# Fitting a minibinder's β-sheet to an archaeal SWIM-type domain protein

A phenylalanine in a loop, set between a leucine and a cysteine, is the landmark of this site. The target is a SWIM-type domain-containing protein from a Nitrososphaeria archaeon, and the binder is a 76-residue minibinder that meets it with four strands.

Target sequence: MRMEERLRIKLIVDRNAVKRHIFLPSNIEVWTVVGDECDYLVNEKPLFCTCKDFYYLCLIKKRKRMCYHLKALSLAKRKGKYTTYYFNDEELNLFIKLIFSNLK

Starting binder: MSIELVEAKIMDDDDDPDRKLALFQVEVNKDGKISVIIVKAFKDGDEITFAVALLNNGITEEDVDEALEIARKELQ

Structure prediction before any mutation:
Amino acid sequence: MRMEERLRIKLIVDRNAVKRHIFLPSNIEVWTVVGDECDYLVNEKPLFCTCKDFYYLCLIKKRKRMCYHLKALSLAKRKGKYTTYYFNDEELNLFIKLIFSNLK
Amino acid sequence: MSIELVEAKIMDDDDDPDRKLALFQVEVNKDGKISVIIVKAFKDGDEITFAVALLNNGITEEDVDEALEIARKELQ
Repeated sequence: MRMEERLRIKLIVDRNAVKRHIFLPSNIEVWTVVGDECDYLVNEKPLFCTCKDFYYLCLIKKRKRMCYHLKALSLAKRKGKYTTYYFNDEELNLFIKLIFSNLK
Repeated sequence: MSIELVEAKIMDDDDDPDRKLALFQVEVNKDGKISVIIVKAFKDGDEITFAVALLNNGITEEDVDEALEIARKELQ
């Protein structure tokens, strides 16, 4: 892993940019990483990210297993460095729609 | 049991007009218990590559297969 990427991952975690969103009563979880222009939906099992690097570099070209957003998610979970927000299930569809609509 | 497409966003690839990137929110309802699958699809001509996020427990391989089929139909 490049030193520049390692620093960016650390900054994401140290800035508390990894967010956990829990929707009740279903217990649906949505994890996000706050990016420069938008928020990215991320998930570890199976690996998933809405960023362009994930599909170009991880899925299509297979140059790496994880984008740096997924690496940041993993680090944030190991360190317990994330913020948890609670929502009603009725808010889920708008929440996901906003993530989709704001992607670059 | 029911399965429903709730939201979709289909985008052309900025670098290649023959490519499409899409996101789908699929909901599975089993006796009032809602499960959510997010599908990311990359279409390049006739080929589609998928990734999924399973947002809660109770999602089976059959549920995922049905969600992928919904996504395929939306990209035709």

That phenylalanine is target F48. Around it, the target offers a helical patch with F54, Y55, L59 and I60, another helix with N93, I96 and F100, and a strand with I28 and E29. Every structure here is computed, and every verdict comes from a predicted interface, with no affinity measured. Each design mutates the best one so far, which I call the incumbent.

## Strands 3 and 4 and their neighbours

The first design, V36A in strand 3, appears detrimental to predicted binding. The valine rests against target I28, whereas alanine only grazes target L92. Binder L55 also trades I28 for target V30 and loses its backbone hydrogen bond to target E29, so the smaller side chain may unsettle this whole corner.

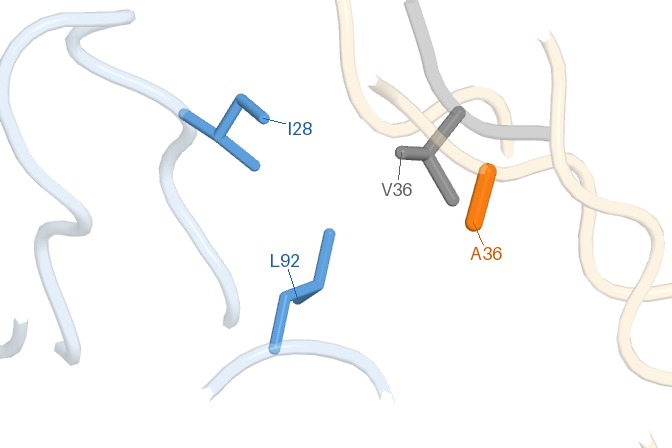
V36A beside target I28 and L92, with the old side chain in gray, the new one in orange and target residues in blue. Each close-up shows one of several predicted models, with close polar atoms joined by dashes; the text counts only contacts that most of the models share.

Here is the call for I34Q with V52I, in strands 3 and 4: predicted binding is sharply down. Both positions are peripheral before and after, 34 near target I28 and 52 near the target's P46–F48 loop. The losses turn up elsewhere, as binder K9, V36 and A51 stop packing against target F100, I28 and F54, respectively. The effect looks indirect, and either mutation could be responsible.

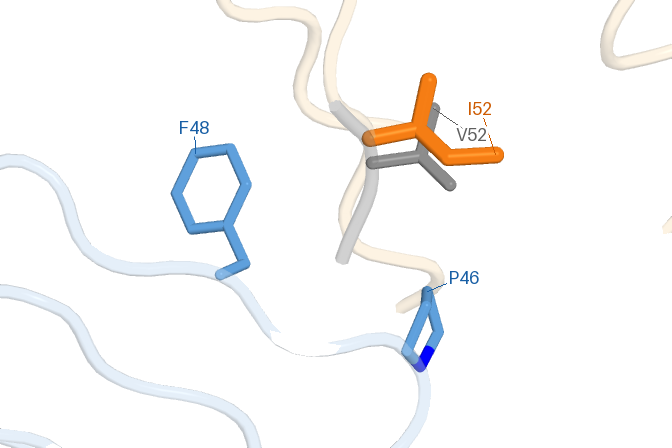
V52I with target P46 and F48.

The design carrying D13F and V52M is predicted to be looser than the incumbent. Binder loop residue 13, previously without a steady partner, now reaches target Y56, while methionine at 52 skims the same loop as valine. Meanwhile binder V36 and L55 leave target I28, and the backbone bond to target E29 goes. The new aromatic contact apparently does not make up the difference.

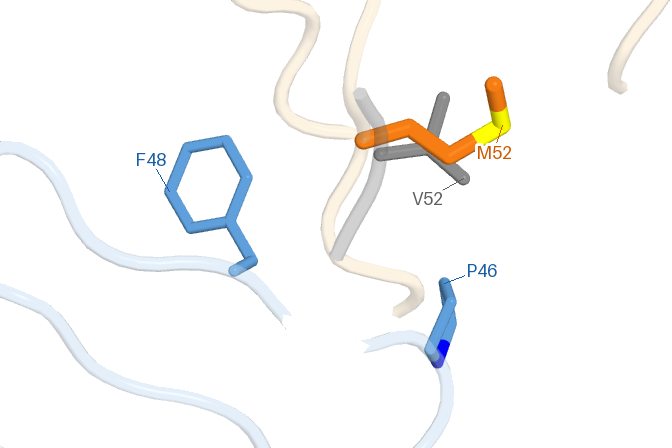
V52M with target P46 and F48.

I38E with F42P, both in strand 3, appears severely detrimental to predicted binding. I38 normally lies against target F48 and F100, and F42 against target I60, but the mutant cannot be placed reliably on the target. A charge between aromatic rings is costly to bury, and proline lacks the backbone NH used in strand pairing, so both are plausible culprits.

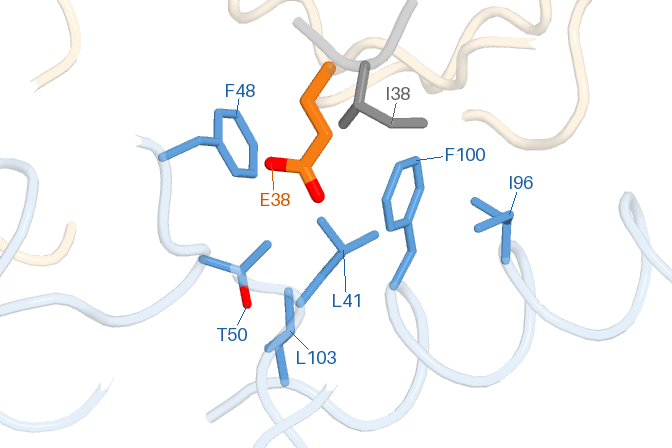
I38E laid onto the earlier design's pose, among target L41, F48, T50, I96, F100 and L103.

For L23G with L55H, the computed call is that binding is far down. In the incumbent, strand 2's L23 covers target T50 and F100, while L55, in the loop after strand 4, meets target I28 and E29. Again no dependable complex emerges. Glycine removes a hydrophobic side chain and tends to weaken strands, but its share cannot be separated from the histidine's. The starting design remains the incumbent.

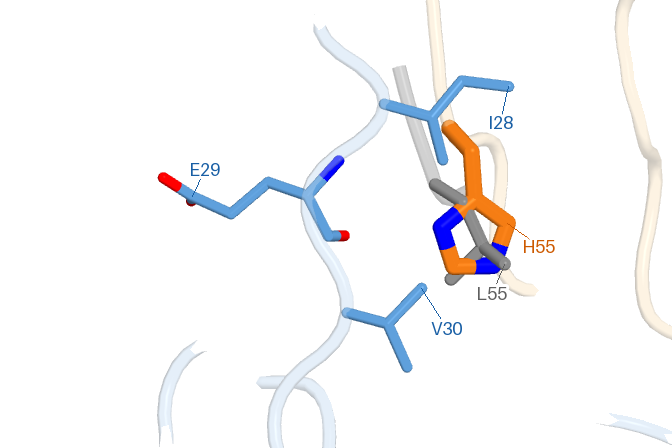
L55H with target I28, E29 and V30.

## Strands 1 and 2 at the target's F100 helix

E7S, in strand 1, is predicted to bind more tightly than the incumbent and is carried forward. Glutamate lies against target K97 and F100, while serine hardly reaches either. Binder I38 gains target I96, although V36 and L55 ease off target I28 and A53 off target N43. Perhaps a long acidic side chain beside F100 costs more than the nearby lysine repays. Evidently, reduced contact with I28 does not always mean a worse design.

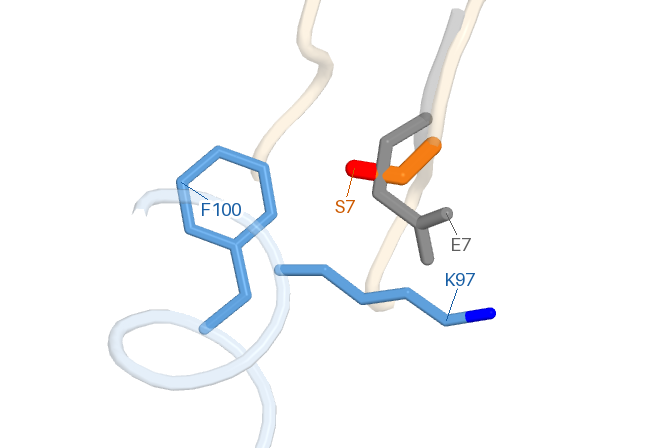
E7S with target K97 and F100.

F24T, in strand 2, appears inconsequential for predicted binding and is not kept. Ring and threonine alike only brush target F100. Binder K9 loses its hydrogen bonds to the backbone of target F100 and S101, while L55 engages target I28 and E29 and A53 regains target N43. These shifts may roughly cancel.

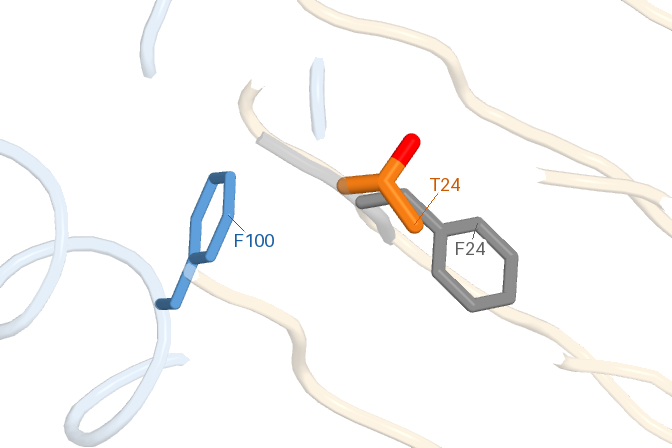
F24T beside target F100.

## Strand 4 and the loop beyond it

The call for L55M is that modelled binding is steeply down. In this incumbent the leucine sits lightly among target I28, E29, V30 and I96. Methionine settles against target N43 instead, and binder T49 loses target L59. Both side chains are hydrophobic, so I infer that leucine's branched shape matters even when its contacts look light.

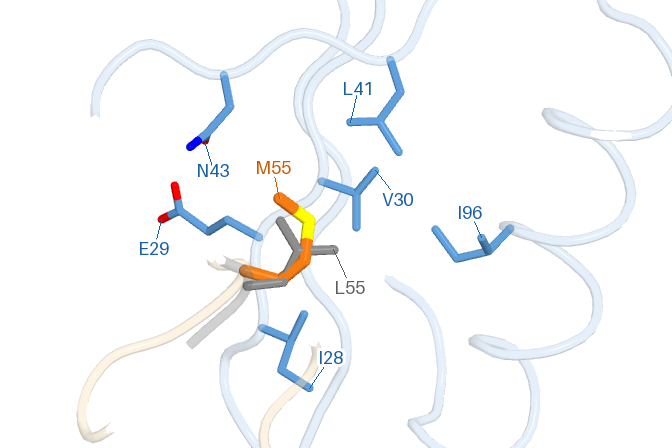
L55M among target I28, E29, V30, L41, N43 and I96.

With A51L and A53P, the binder is expected to be much looser than the incumbent. Both strand 4 alanines lie against target F48, and A51 also meets target F54 and L59. The mutant has no trustworthy docked arrangement to inspect. Small side chains probably let the sheet approach closely, so leucine could crowd the interface while proline distorts the strand.

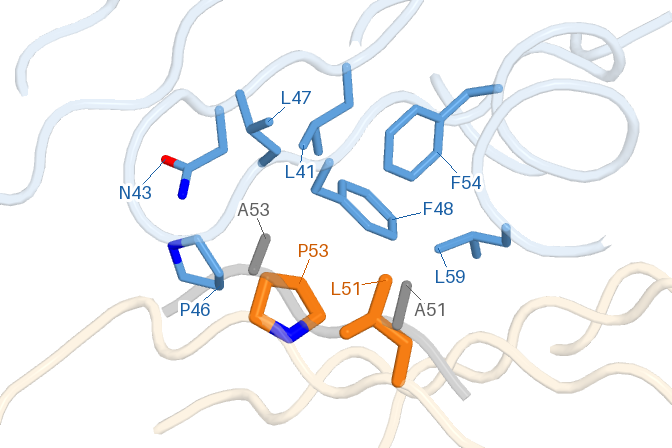
A51L and A53P with target L41, N43, P46, L47, F48, F54 and L59.

## Across the sheet from target Y55 to F100

L21S with I34L appears beneficial to predicted binding, and the pair joins E7S in the incumbent. In strand 2, serine keeps the contact that leucine makes with target Y55. In strand 3, L34 rests properly against target I28, which isoleucine only skims. Binder V36 and L55 return to I28 and A53 to target N43, while I38 gives up target I96. A fuller hydrophobic cluster around I28 is a reasonable explanation, but neither mutation is tested alone.

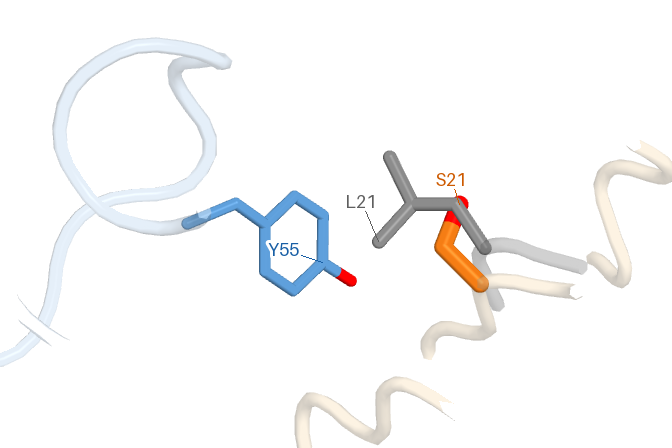
L21S beside target Y55.

Here is the call for F24L with K40M: predicted binding is up, and both are carried forward. Position 24 stays at the fringe of target F100. In strand 3, lysine 40 lies along target F48 and Y55 and hydrogen-bonds to the backbone of target T50. Methionine forgoes that bond but adds target F54 and L59, and binder S21 gains a hydrogen bond to Y55. An uncharged, flexible chain plausibly suits this aromatic patch better, though F24L may contribute too.

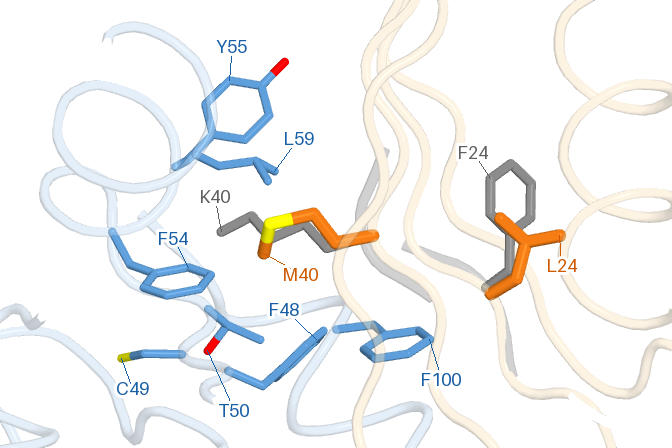
K40M and F24L with target F48, C49, T50, F54, Y55, L59 and F100.

L23R with V52R is modelled as looser than this new incumbent. Arginine 23 keeps target F100 but swaps target T50 for L103, and arginine 52 leans on target P46. Across the sheet, binder S21 lets go of target Y55 and M40 of target L59. The long, charged side chains may gain peripheral contacts at the expense of that patch.

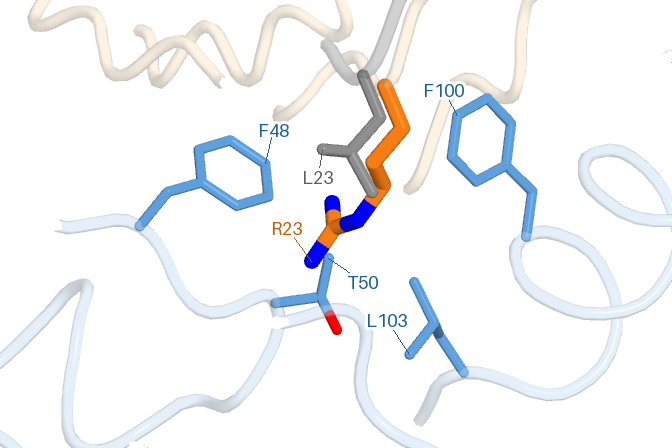
L23R with target F48, T50, F100 and L103.

L24R with V52P appears strongly detrimental to computed binding. Residue 24 still only grazes target F100, and proline 52 retains just a faint touch on target P46. Binder M11 and R19 find target L103 and Y56, but I38 loses target F48, V36 loses target I28, and S21 loses its hydrogen bond to target Y55. Proline disturbing strand 4 would fit such scattered changes, although the arginine cannot be cleared.

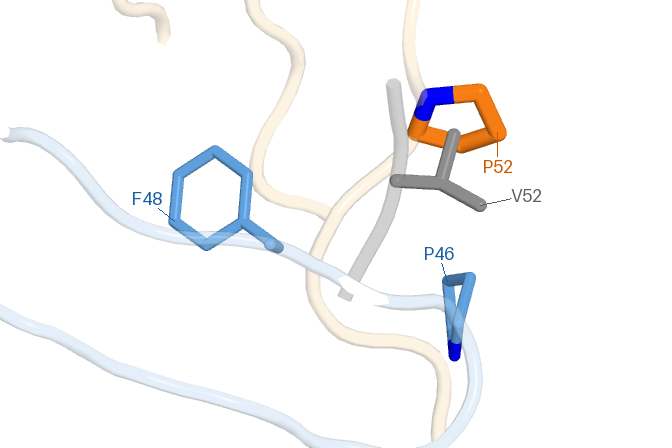
V52P with target P46 and F48.

## Around target N93 and I28

For Q25I with L54F, the prediction is that binding is far down. Glutamine 25, in strand 2, hydrogen-bonds to target N93 and touches target I96. Isoleucine keeps I96 and adds target F100 but cannot make the bond. In strand 4, either residue at 54 sits against target P46. Binder V6, K9 and L23 also lose packing with target N93, F100 and T50, respectively, which suggests that strands 1 and 2 are seated less well.

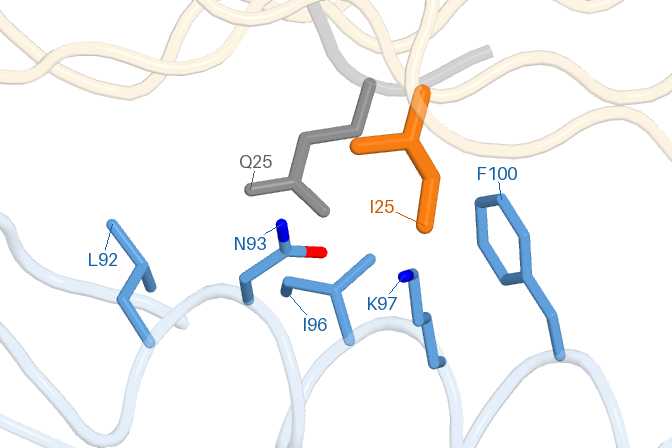
Q25I with target L92, N93, I96, K97 and F100.

L55H, now on its own, is predicted to be far looser than the incumbent. Histidine still meets target I28 and bonds to the backbone of target E29, but leucine's backbone-to-backbone pairing is no longer seen. Binder V36 and N56 leave I28, with V36 turning to target L92 and L34 reaching target D89. As with methionine, a differently shaped residue seems to fit this corner poorly. This may also account for some of the earlier loss alongside L23G.

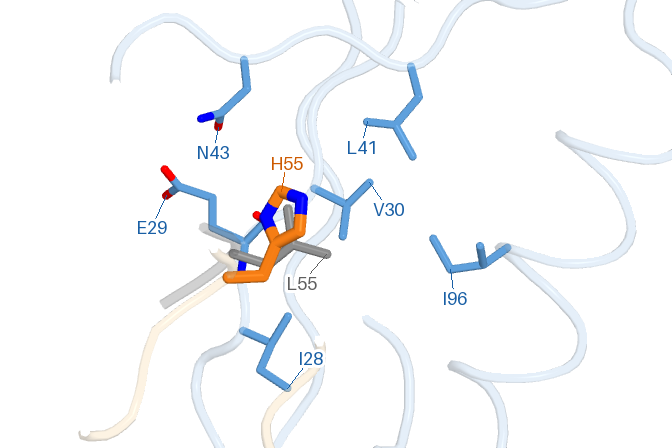
L55H among target I28, E29, V30, L41, N43 and I96.

V6K with V28I appears to make no real difference to predicted binding, so the incumbent stays. Lysine in strand 1 lies against target N93 just as valine does, and binder position 28, in strand 2, has no lasting target contact either way. Binder L34 loses target I28, while S7 and V36 pick up target F100 and L92. Position 6 probably leaves room for a charge to reach solvent.

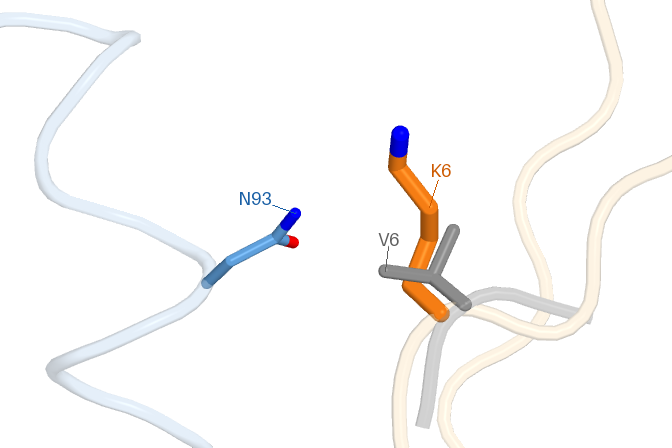
V6K beside target N93.

## The target's P46–F48 loop and Y55 helix

The call for F42Y with A53Y is that computed binding is heavily down. Tyrosine 42 keeps phenylalanine's partners, target Y55 and I60. Tyrosine 53 adds target L41 to N43 and F48, but its strand 4 neighbours suffer: A51 loses target F54 and L54 loses target P46. Binder V36 also leaves target I28. I suspect that bulk at 53 props the strand away, though the pair does not isolate it.

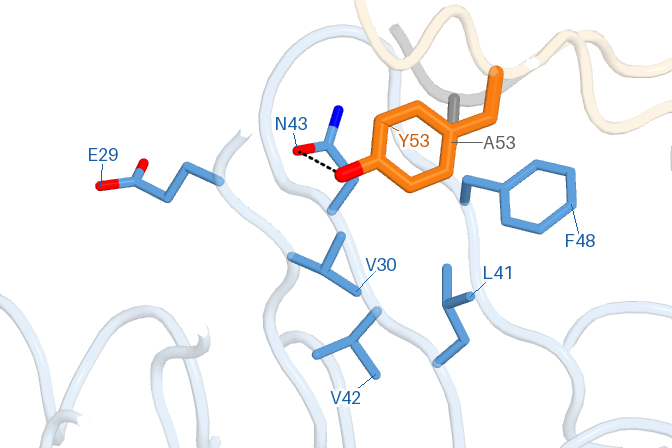
A53Y with target E29, V30, L41, V42, N43 and F48.

L54F alone is predicted to be on par with the incumbent and is not adopted. Leucine and phenylalanine both rest on target P46, and no other contact changes. Because the background is the same as for Q25I with L54F, that large drop points to Q25I, alone or in combination, and plausibly to its missing hydrogen bond with target N93.

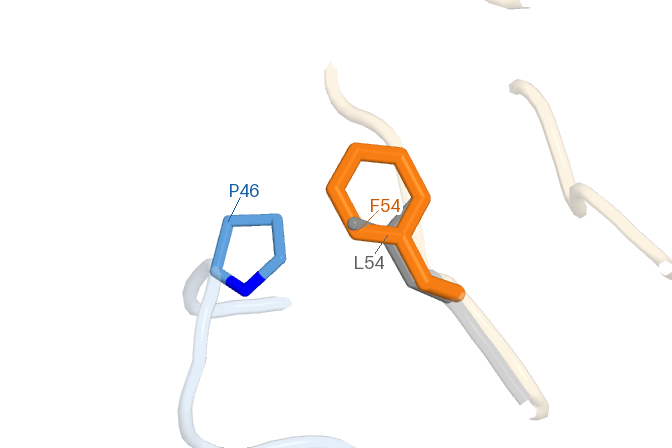
L54F beside target P46.

L34F with F42D appears neutral for predicted binding, leaving the incumbent in place. Phenylalanine 34 keeps target I28 and extends to target L92. Aspartate 42 stays against target Y55 and I60 and hydrogen-bonds to Y55, while binder S21 loses its own bond to that tyrosine. One polar partner may simply replace another, although opposing effects of the two mutations are also possible.

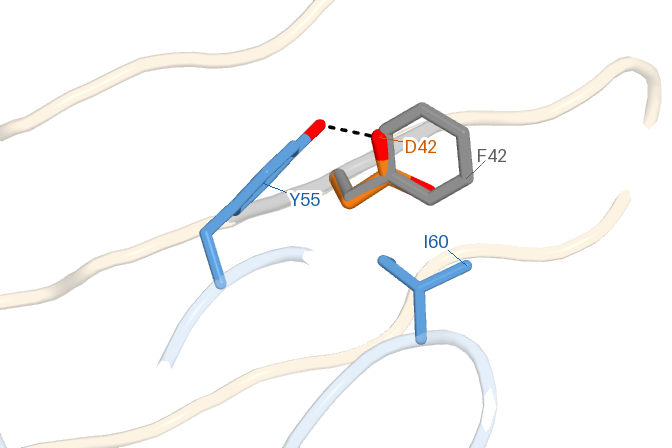
F42D with target Y55 and I60.

## The interface as a whole

The best design overall carries E7S, L21S, F24L, I34L and K40M. It is predicted to bind far better than the starting design, and its interface is modelled with confidence.

Final binder: MSIELVSAKIMDDDDDPDRKSALLQVEVNKDGKLSVIIVMAFKDGDEITFAVALLNNGITEEDVDEALEIARKELQ

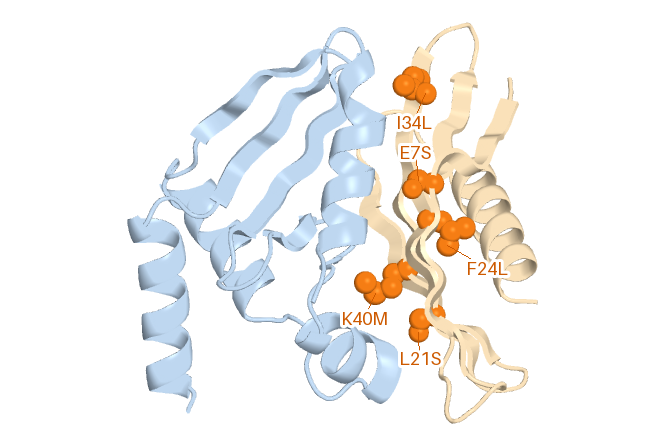
The whole final complex, with the target in pale blue, the binder in pale orange and side chains that differ from the start as orange spheres.

The predictions favor a close-fitting hydrophobic sheet over target F48. Binder I38 bridges target F48 and F100, L23 covers target T50 and F100, and M40 reaches target F48, F54, Y55 and L59. Alanines at 51 and 53 seem to provide the clearance for this approach. Much of that reading rests on paired mutations, so the roles of individual residues are inferences.

At target I28, the predictions favor a hydrophobic cluster of binder L34, V36 and L55, with L55 pairing to the backbone of target E29. Single mutations give the clearest support for keeping valine at 36 and leucine at 55, and for serine over glutamate at 7. The favored polar contacts are binder Q25 to target N93, K9 to the backbone of target F100, and S21 to target Y55. Binder positions 6, 24 and 54 look more permissive, and 42 accepts aspartate, at least alongside L34F.

The predictions argue against prolines in the contacting strands, charge at 23 or 38, bulk at 51 or 53, and trading Q25 for isoleucine. Every design that alters V52 also fares worse, although always with a second mutation present, so valine is the cautious choice there. Extra contacts at the edges do not appear to repay a poorer fit across the middle of the sheet.